# Substitutions in a minibinder against a cupin domain protein

The target is a bacterial Cupin 2 conserved barrel domain-containing protein.

Target sequence: MELSERCIQTLEKEGFVSVYETQDAPGAIYEEHKHEGKVTLFVTEGLFEITLLGQNKHLVTGDRVDIPKDTPYSAVVGPNGCQLVVGEMVDGDF

Starting binder sequence: NALPPVNEFKFYTSPRSLRMLREMLLKKLREKGLEEEARLLASMSDEEAKRLIEEGQRGVIDERAAEAAEERLGRGSLLGRLFRLVRAFFAPQ

This is the structural model for those sequences.
Amino acid sequence: MELSERCIQTLEKEGFVSVYETQDAPGAIYEEHKHEGKVTLFVTEGLFEITLLGQNKHLVTGDRVDIPKDTPYSAVVGPNGCQLVVGEMVDGDF
Amino acid sequence: NALPPVNEFKFYTSPRSLRMLREMLLKKLREKGLEEEARLLASMSDEEAKRLIEEGQRGVIDERAAEAAEERLGRGSLLGRLFRLVRAFFAPQ
Repeated sequence: MELSERCIQTLEKEGFVSVYETQDAPGAIYEEHKHEGKVTLFVTEGLFEITLLGQNKHLVTGDRVDIPKDTPYSAVVGPNGCQLVVGEMVDGDF
Repeated sequence: NALPPVNEFKFYTSPRSLRMLREMLLKKLREKGLEEEARLLASMSDEEAKRLIEEGQRGVIDERAAEAAEERLGRGSLLGRLFRLVRAFFAPQ
């Protein structure tokens, strides 16, 4: 079973209802923002440098990070891009 | 055309997740008095609803995809209004 498939199944079992996979361009920047719901992401390929709760971490293939709801973070994608599998709790409004 | 080849988003909406998301959307639409939009969403097949929801999620992440979806669905149409609401449902407040 591929790593991304395992990550998807894990997120579904943990109760995430919005699960997606992304392919991010080299050097892409996630400017500081936050999600209203809890987010968990897995790096399934490449490098993802995240700054969260005053810490900077270099995430590589196989790594996960749990981002609590309403918690600001920023990130920079590595020089060869990355692939992520992301789960997001949804308590939406409009 | 505006479709970017660089970033791809693939959504994994299980039948359980679809039922939960559709129920959440319907509840919110009715709370806001958006009865036409609620009736449209309630009348959709599961496959139509899944497509709409996933396009809304994509639209939060990829603004070009949101613009393309609005153009295709009709900016002034009921379906276009529903799409914007679905997209907003997933967006940060």

All structures and binding outcomes here are computed predictions, not laboratory measurements.

## The target's tail and the paired strands

The first mutant carries L34F, in a binder loop where Leu34 rests against the target's Phe94. Against the starting design, it is predicted to leave binding about unchanged. Phe34 meets the same ring, suggesting that either hydrophobic side chain serves. The start remains the running best.

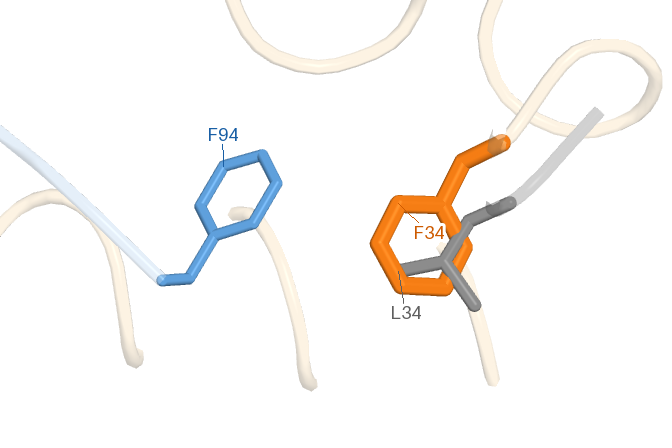
L34F beside target Phe94, with the old side chain in gray, the new one in orange and target residues in blue. Throughout, dashed lines are the polar contacts of just the one model drawn; a bond that most other predictions lack is treated as absent in the text.

E8Q falls in the binder's strand, where Glu8 hydrogen-bonds backbone to backbone with target Gln23. Introducing it keeps the predicted affinity about level, and it is not adopted. Gln8 preserves the bond, which needs no side-chain atoms.

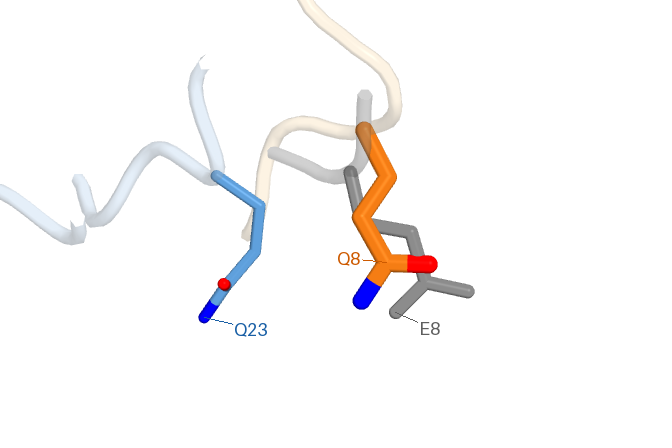
E8Q beside target Gln23.

Further along the strand, K10R replaces a lysine whose backbone pairs with target Glu21. It is likely neutral for predicted binding, so Lys10 stays. Arg10 keeps the pairing and adds a salt bridge to Glu21, whose benefit may be offset by the cost of stripping water from the charges.

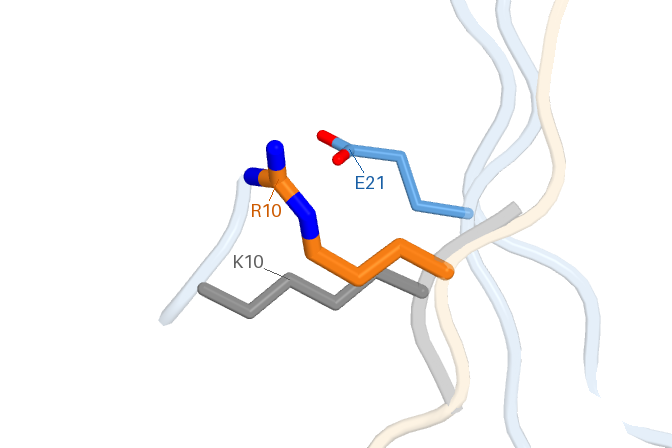
K10R beside target Glu21.

I61F changes a residue in the binder's third helix that lies against target Tyr20. Modelling suggests a large gain in affinity, and this mutant becomes the running best. Phe61 still contacts Tyr20, and its broad ring plausibly covers the tyrosine better. Elsewhere, binder Leu3 gains contact with target Tyr30 and His33, and binder Pro4 with target Ala28, while binder Gln93 loses a backbone hydrogen bond to target Glu36. Some of the benefit may therefore arise far from the substitution.

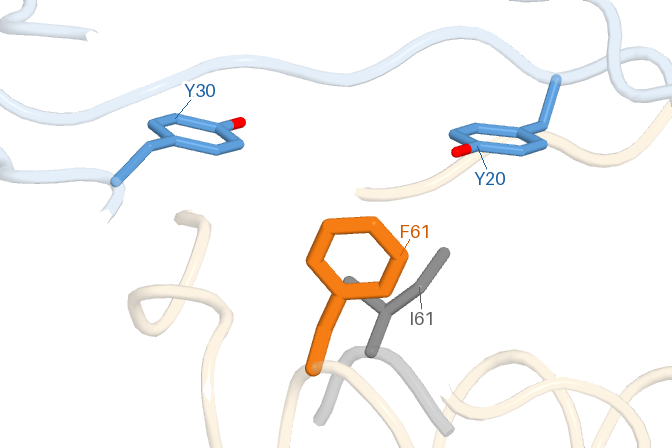
I61F with target Tyr20 and Tyr30.

N7I alters a strand residue that pairs with the backbone of target Gln23 and touches both Gln23 and Ala25. Against the running best, the mutant is predicted to bind about equally well and is set aside. Ile7 keeps these contacts and also reaches target Asp24, but binder Phe9 loses touch with target Tyr20. A wider local footprint need not bring a net gain.

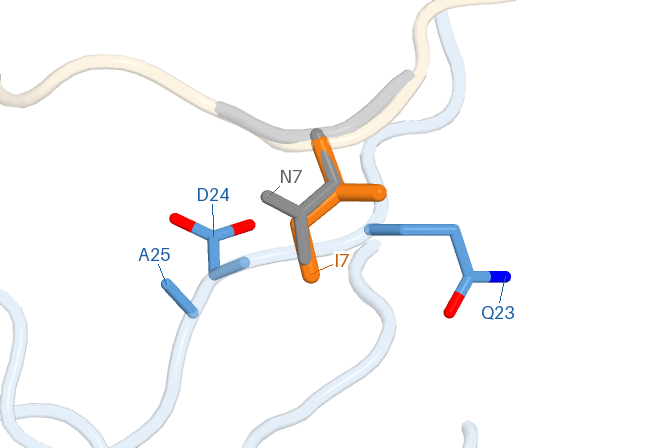
N7I with target Gln23, Asp24 and Ala25.

## The binder's first helix and N-terminal loop

K32D reverses a charge in the first helix. Lys32 forms a salt bridge with target Asp93, lies against target Phe94 and hydrogen-bonds to its backbone. Introducing aspartate sharply lowers the predicted affinity, so Lys32 stays. Asp32 makes none of those interactions and puts a negative charge near Asp93, so lost attraction and added repulsion probably both count. Contacts with target Val17, Tyr20 and Thr22 also drop away.

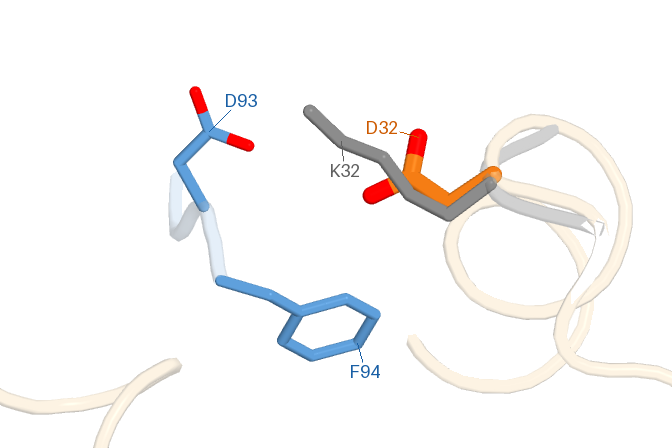
K32D near target Asp93 and Phe94, with the old binder superimposed on the new pose.

P4Y replaces a loop proline that nestles against target Ala28, Ile29 and Tyr30. It is predicted to be detrimental to binding and is dropped. Tyr4 touches target Tyr30, His33 and His35 and hydrogen-bonds to both histidines, while binder Pro5 takes over Pro4's former partners. However, binder Leu3, Asn7 and Pro92 each lose contact with a target neighbor. The loop seems to rearrange at a cost that the new bonds do not repay.

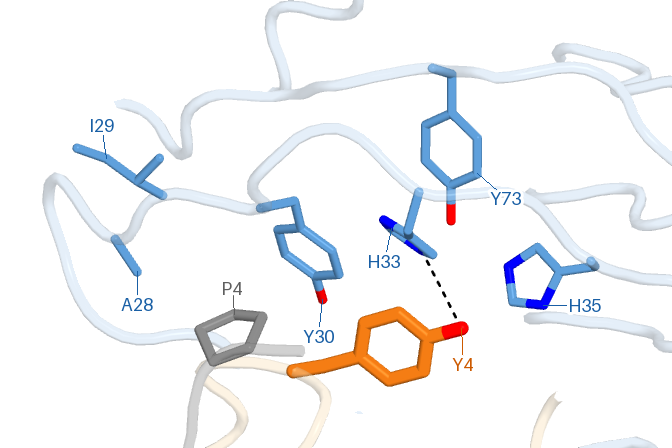
P4Y among target Ala28, Ile29, Tyr30, His33, His35 and Tyr73.

In the first helix, L29I swaps a leucine touching target Phe94 for its isomer. Modelling suggests a large loss of affinity, and Leu29 is retained. Ile29 still touches Phe94, but the salt bridge from binder Lys32 to target Asp93 disappears, among other changes. Isoleucine branches at the beta carbon, right beside the backbone, which may disturb how this helix meets the target's tail.

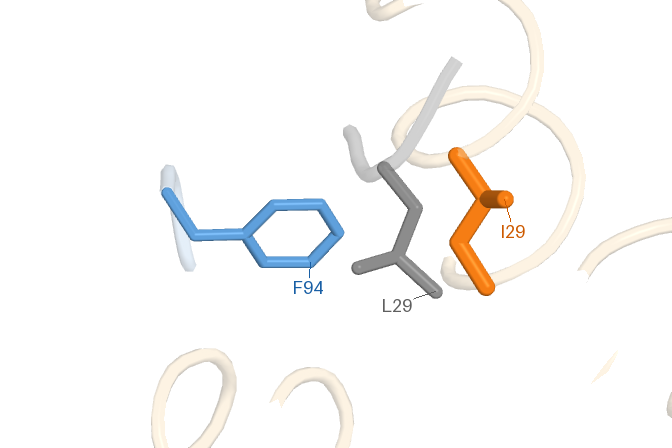
L29I beside target Phe94.

The next mutant combines S17N, K32M and F90V. Binder Ser17 touches target Val17 and hydrogen-bonds to its backbone, binder Lys32 holds target Asp93 and Phe94, and binder Phe90, in the fifth helix, leans on target Val90. The combination is predicted to make a far poorer binder and is discarded. No reliable bound arrangement emerges, so its contacts cannot be interpreted. Losing the lysine's charge may contribute, but no single substitution can be blamed.

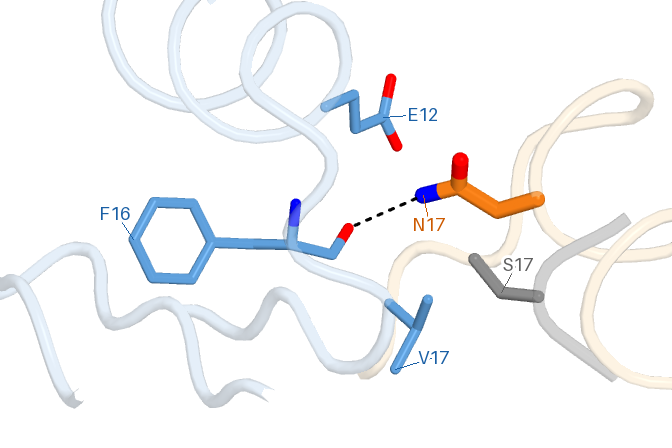
S17N with target Glu12, Phe16 and Val17.

A2I, N7I and M20I also arrive together. In the binder, loop residue Ala2 touches target His33, Asn7 lies along target Gln23 and Ala25, and Met20 in the first helix meets target Val17. Introducing all three raises the predicted affinity, giving a new running best. The isoleucines keep the old partners, and Ile7 adds target Asp24. Closer hydrophobic packing is a plausible cause. Since N7I alone is about neutral, the gain probably involves A2I, M20I or their combination with it.

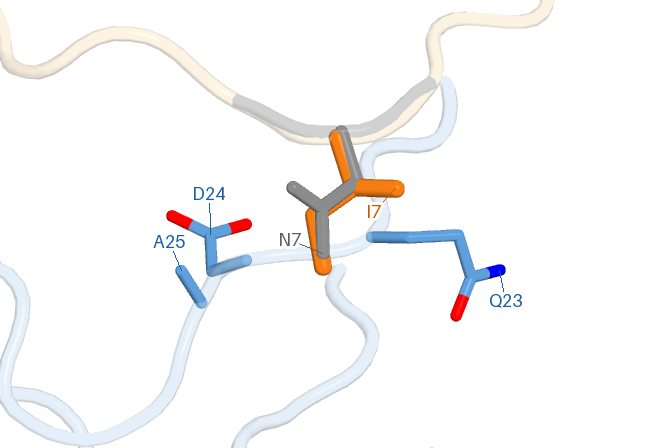
N7I in the triple mutant, with target Gln23, Asp24 and Ala25.

S17L enlarges a first-helix serine that sits against target Val17. Relative to the running best, it is predicted to be strongly detrimental and is not kept. Leu17 still reaches that valine, but binder Ile20 no longer does, and binder Leu3 and Leu21 lose target His33 and Val90, respectively. The larger side chain may prop the surfaces apart.

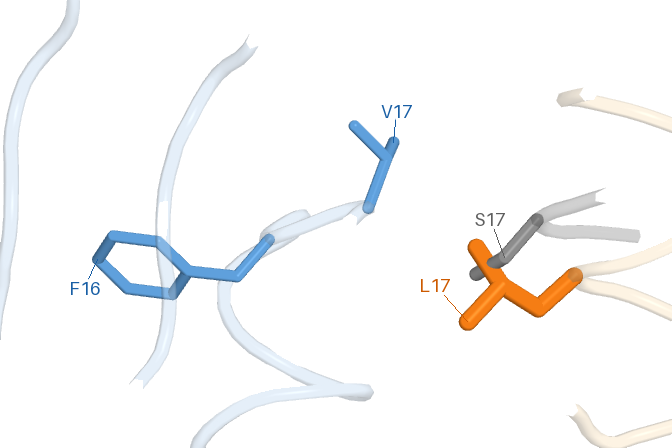
S17L with target Phe16 and Val17.

P4A returns to the loop proline, here in contact with target Ile29 and Tyr30. Modelling suggests that the binder loses much of its affinity, so Pro4 stays. Ala4 finds no lasting partner, the binder shifts on the target, and binder Ile7 loses its backbone pairing with target Gln23. With both a larger and a smaller replacement faring worse, proline's constrained backbone probably helps position this loop.

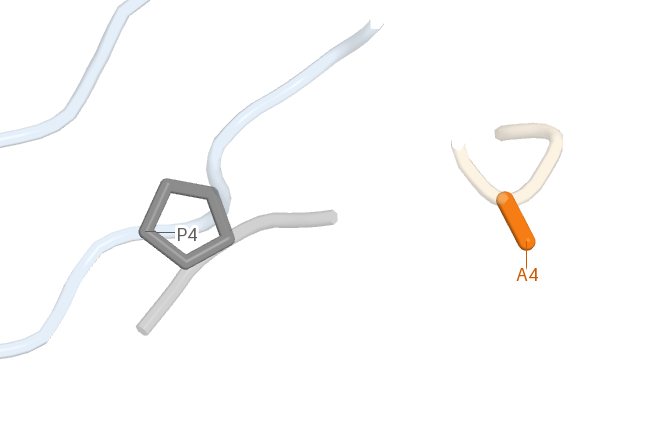
P4A with the old binder superimposed on the new pose and no target residue near enough to draw.

L29N puts a polar side chain where binder Leu29 meets target Phe94. Against the running best, binding is predicted to be about unchanged, and leucine is retained. Asn29 keeps the Phe94 contact, although binder Leu21 loses target Val90. Like leucine, and unlike isoleucine, asparagine branches at the gamma carbon. Shape may thus matter more here than hydrophobicity, though the two substitutions are made in different backgrounds.

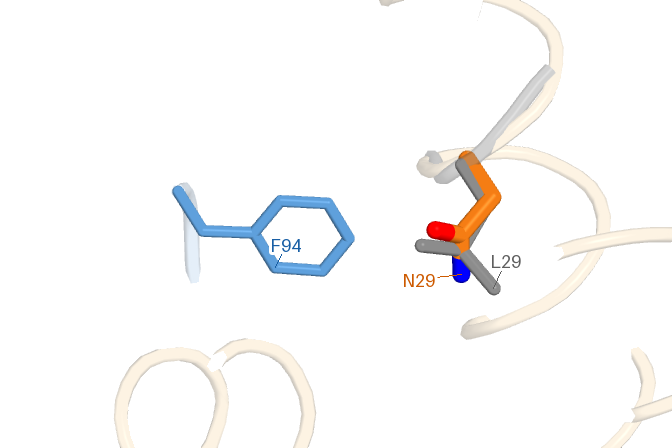
L29N beside target Phe94.

## Around the target's Val19 and Tyr20

F11P replaces a phenylalanine in the binder's strand that rests on target Tyr20. Introducing proline raises the predicted affinity, and this mutant becomes the running best. Pro11 only grazes target Val19 and Tyr20, while binder Phe9 loses target Thr22 and binder Leu21 loses target Val90. These contacts do not explain the gain. Proline might hold the backbone in a shape suited to binding, but that is conjecture.

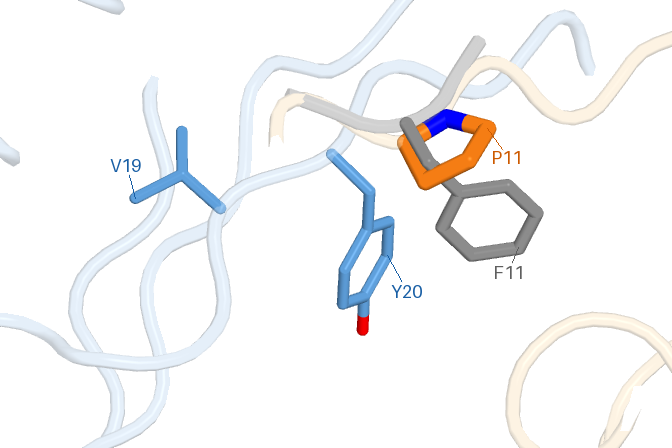
F11P with target Val19 and Tyr20.

Y12H changes the adjoining loop residue. Binder Tyr12 touches target Ile8 and Tyr20, pairs with the backbone of target Val19 and hydrogen-bonds to target Glu21. The substitution is expected to be neutral for binding and is not carried forward. His12 preserves all of this and also lies against Val19 and Glu21, so a smaller polar ring appears sufficient.

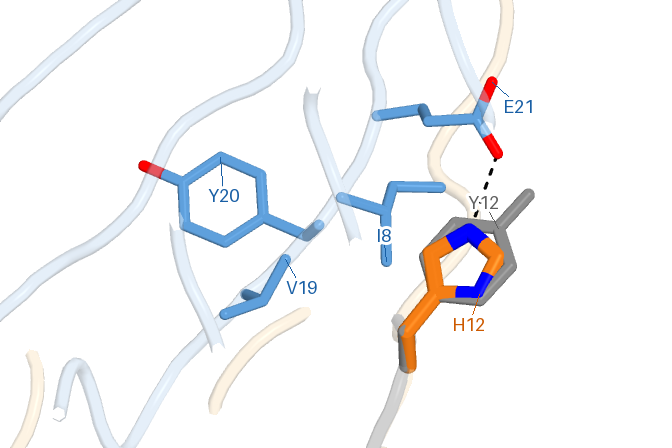
Y12H among target Ile8, Val19, Tyr20 and Glu21.

## The target's stretch from Tyr30 to Glu36

L3A shortens a leucine in the binder's N-terminal loop that contacts target Tyr30 and His33. Modelling suggests a loss of affinity, and Leu3 stays. Ala3 has no stable hold on the target, and binder Pro4 slips off target Ala28 and Ile29, although binder Pro5 picks up Ala28. Leucine's reach probably helps anchor the loop.

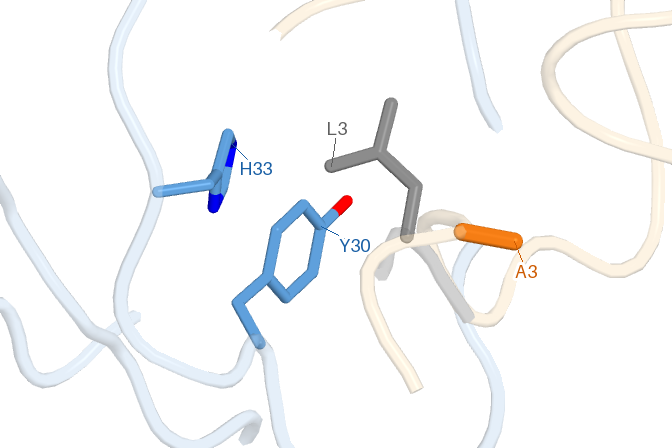
L3A with target Tyr30 and His33.

Q93E adds a negative charge at the binder's C-terminus. Gln93 touches target Lys34 and Glu36, pairing with the backbone of the former and hydrogen-bonding to the latter. Against the running best, the mutant is predicted to be a poorer binder and is rejected. Glu93 merely brushes Lys34, and binder Leu3 comes away from target Tyr30 and His33. Repulsion from target Glu36 is a likely reason.

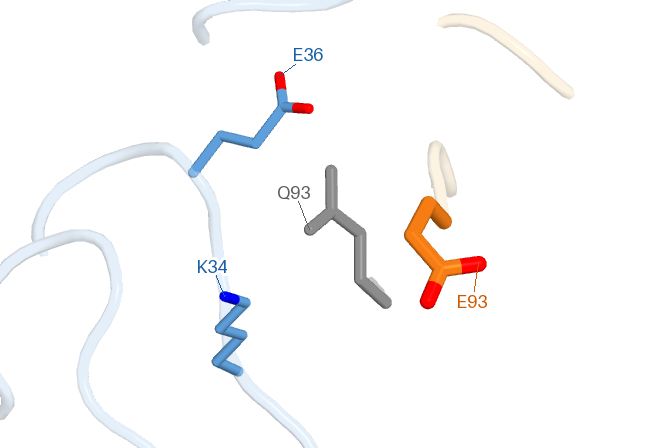
Q93E with target Lys34 and Glu36.

## The whole interface

The best design overall carries A2I, N7I, F11P, M20I and I61F. It is predicted to bind far better than the start, and its interface is modelled with confidence.

Final binder sequence: NILPPVIEFKPYTSPRSLRILREMLLKKLREKGLEEEARLLASMSDEEAKRLIEEGQRGVFDERAAEAAEERLGRGSLLGRLFRLVRAFFAPQ

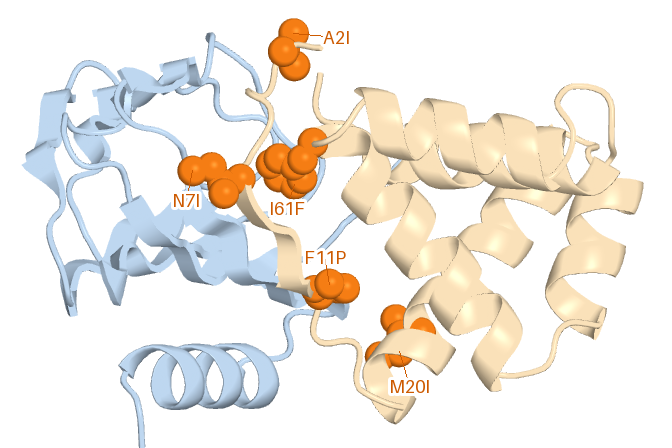
The final complex, with the target in pale blue, the binder in pale orange and side chains that differ from the start as orange spheres.

The predictions favor a binder whose backbone, at positions 7, 8, 10 and 12, pairs with the target's strand from Val19 to Gln23. These positions tolerate the side-chain changes tried. Beside this pairing, the preferences are an aromatic ring at binder position 61 against target Tyr20, and proline at position 11. Target Val17 is best met by a small serine at binder position 17, with a hydrophobic neighbor at 20. Isoleucines at 2, 7 and 20 are favored only as a set.

At the target's tail, the predictions favor lysine at binder position 32 opposite Asp93, with binder Leu29, Leu34, Leu85 and Phe89 gathered around Phe94. Along the target's stretch from Ala28 to Glu36, they favor the binder's hydrophobic Leu3, rigid Pro4 and uncharged Gln93 side chain.

They disfavor acidic side chains facing target Asp93 or Glu36, beta branching at binder position 29, extra bulk at 17, a shortened side chain at 3, and either replacement tried for Pro4.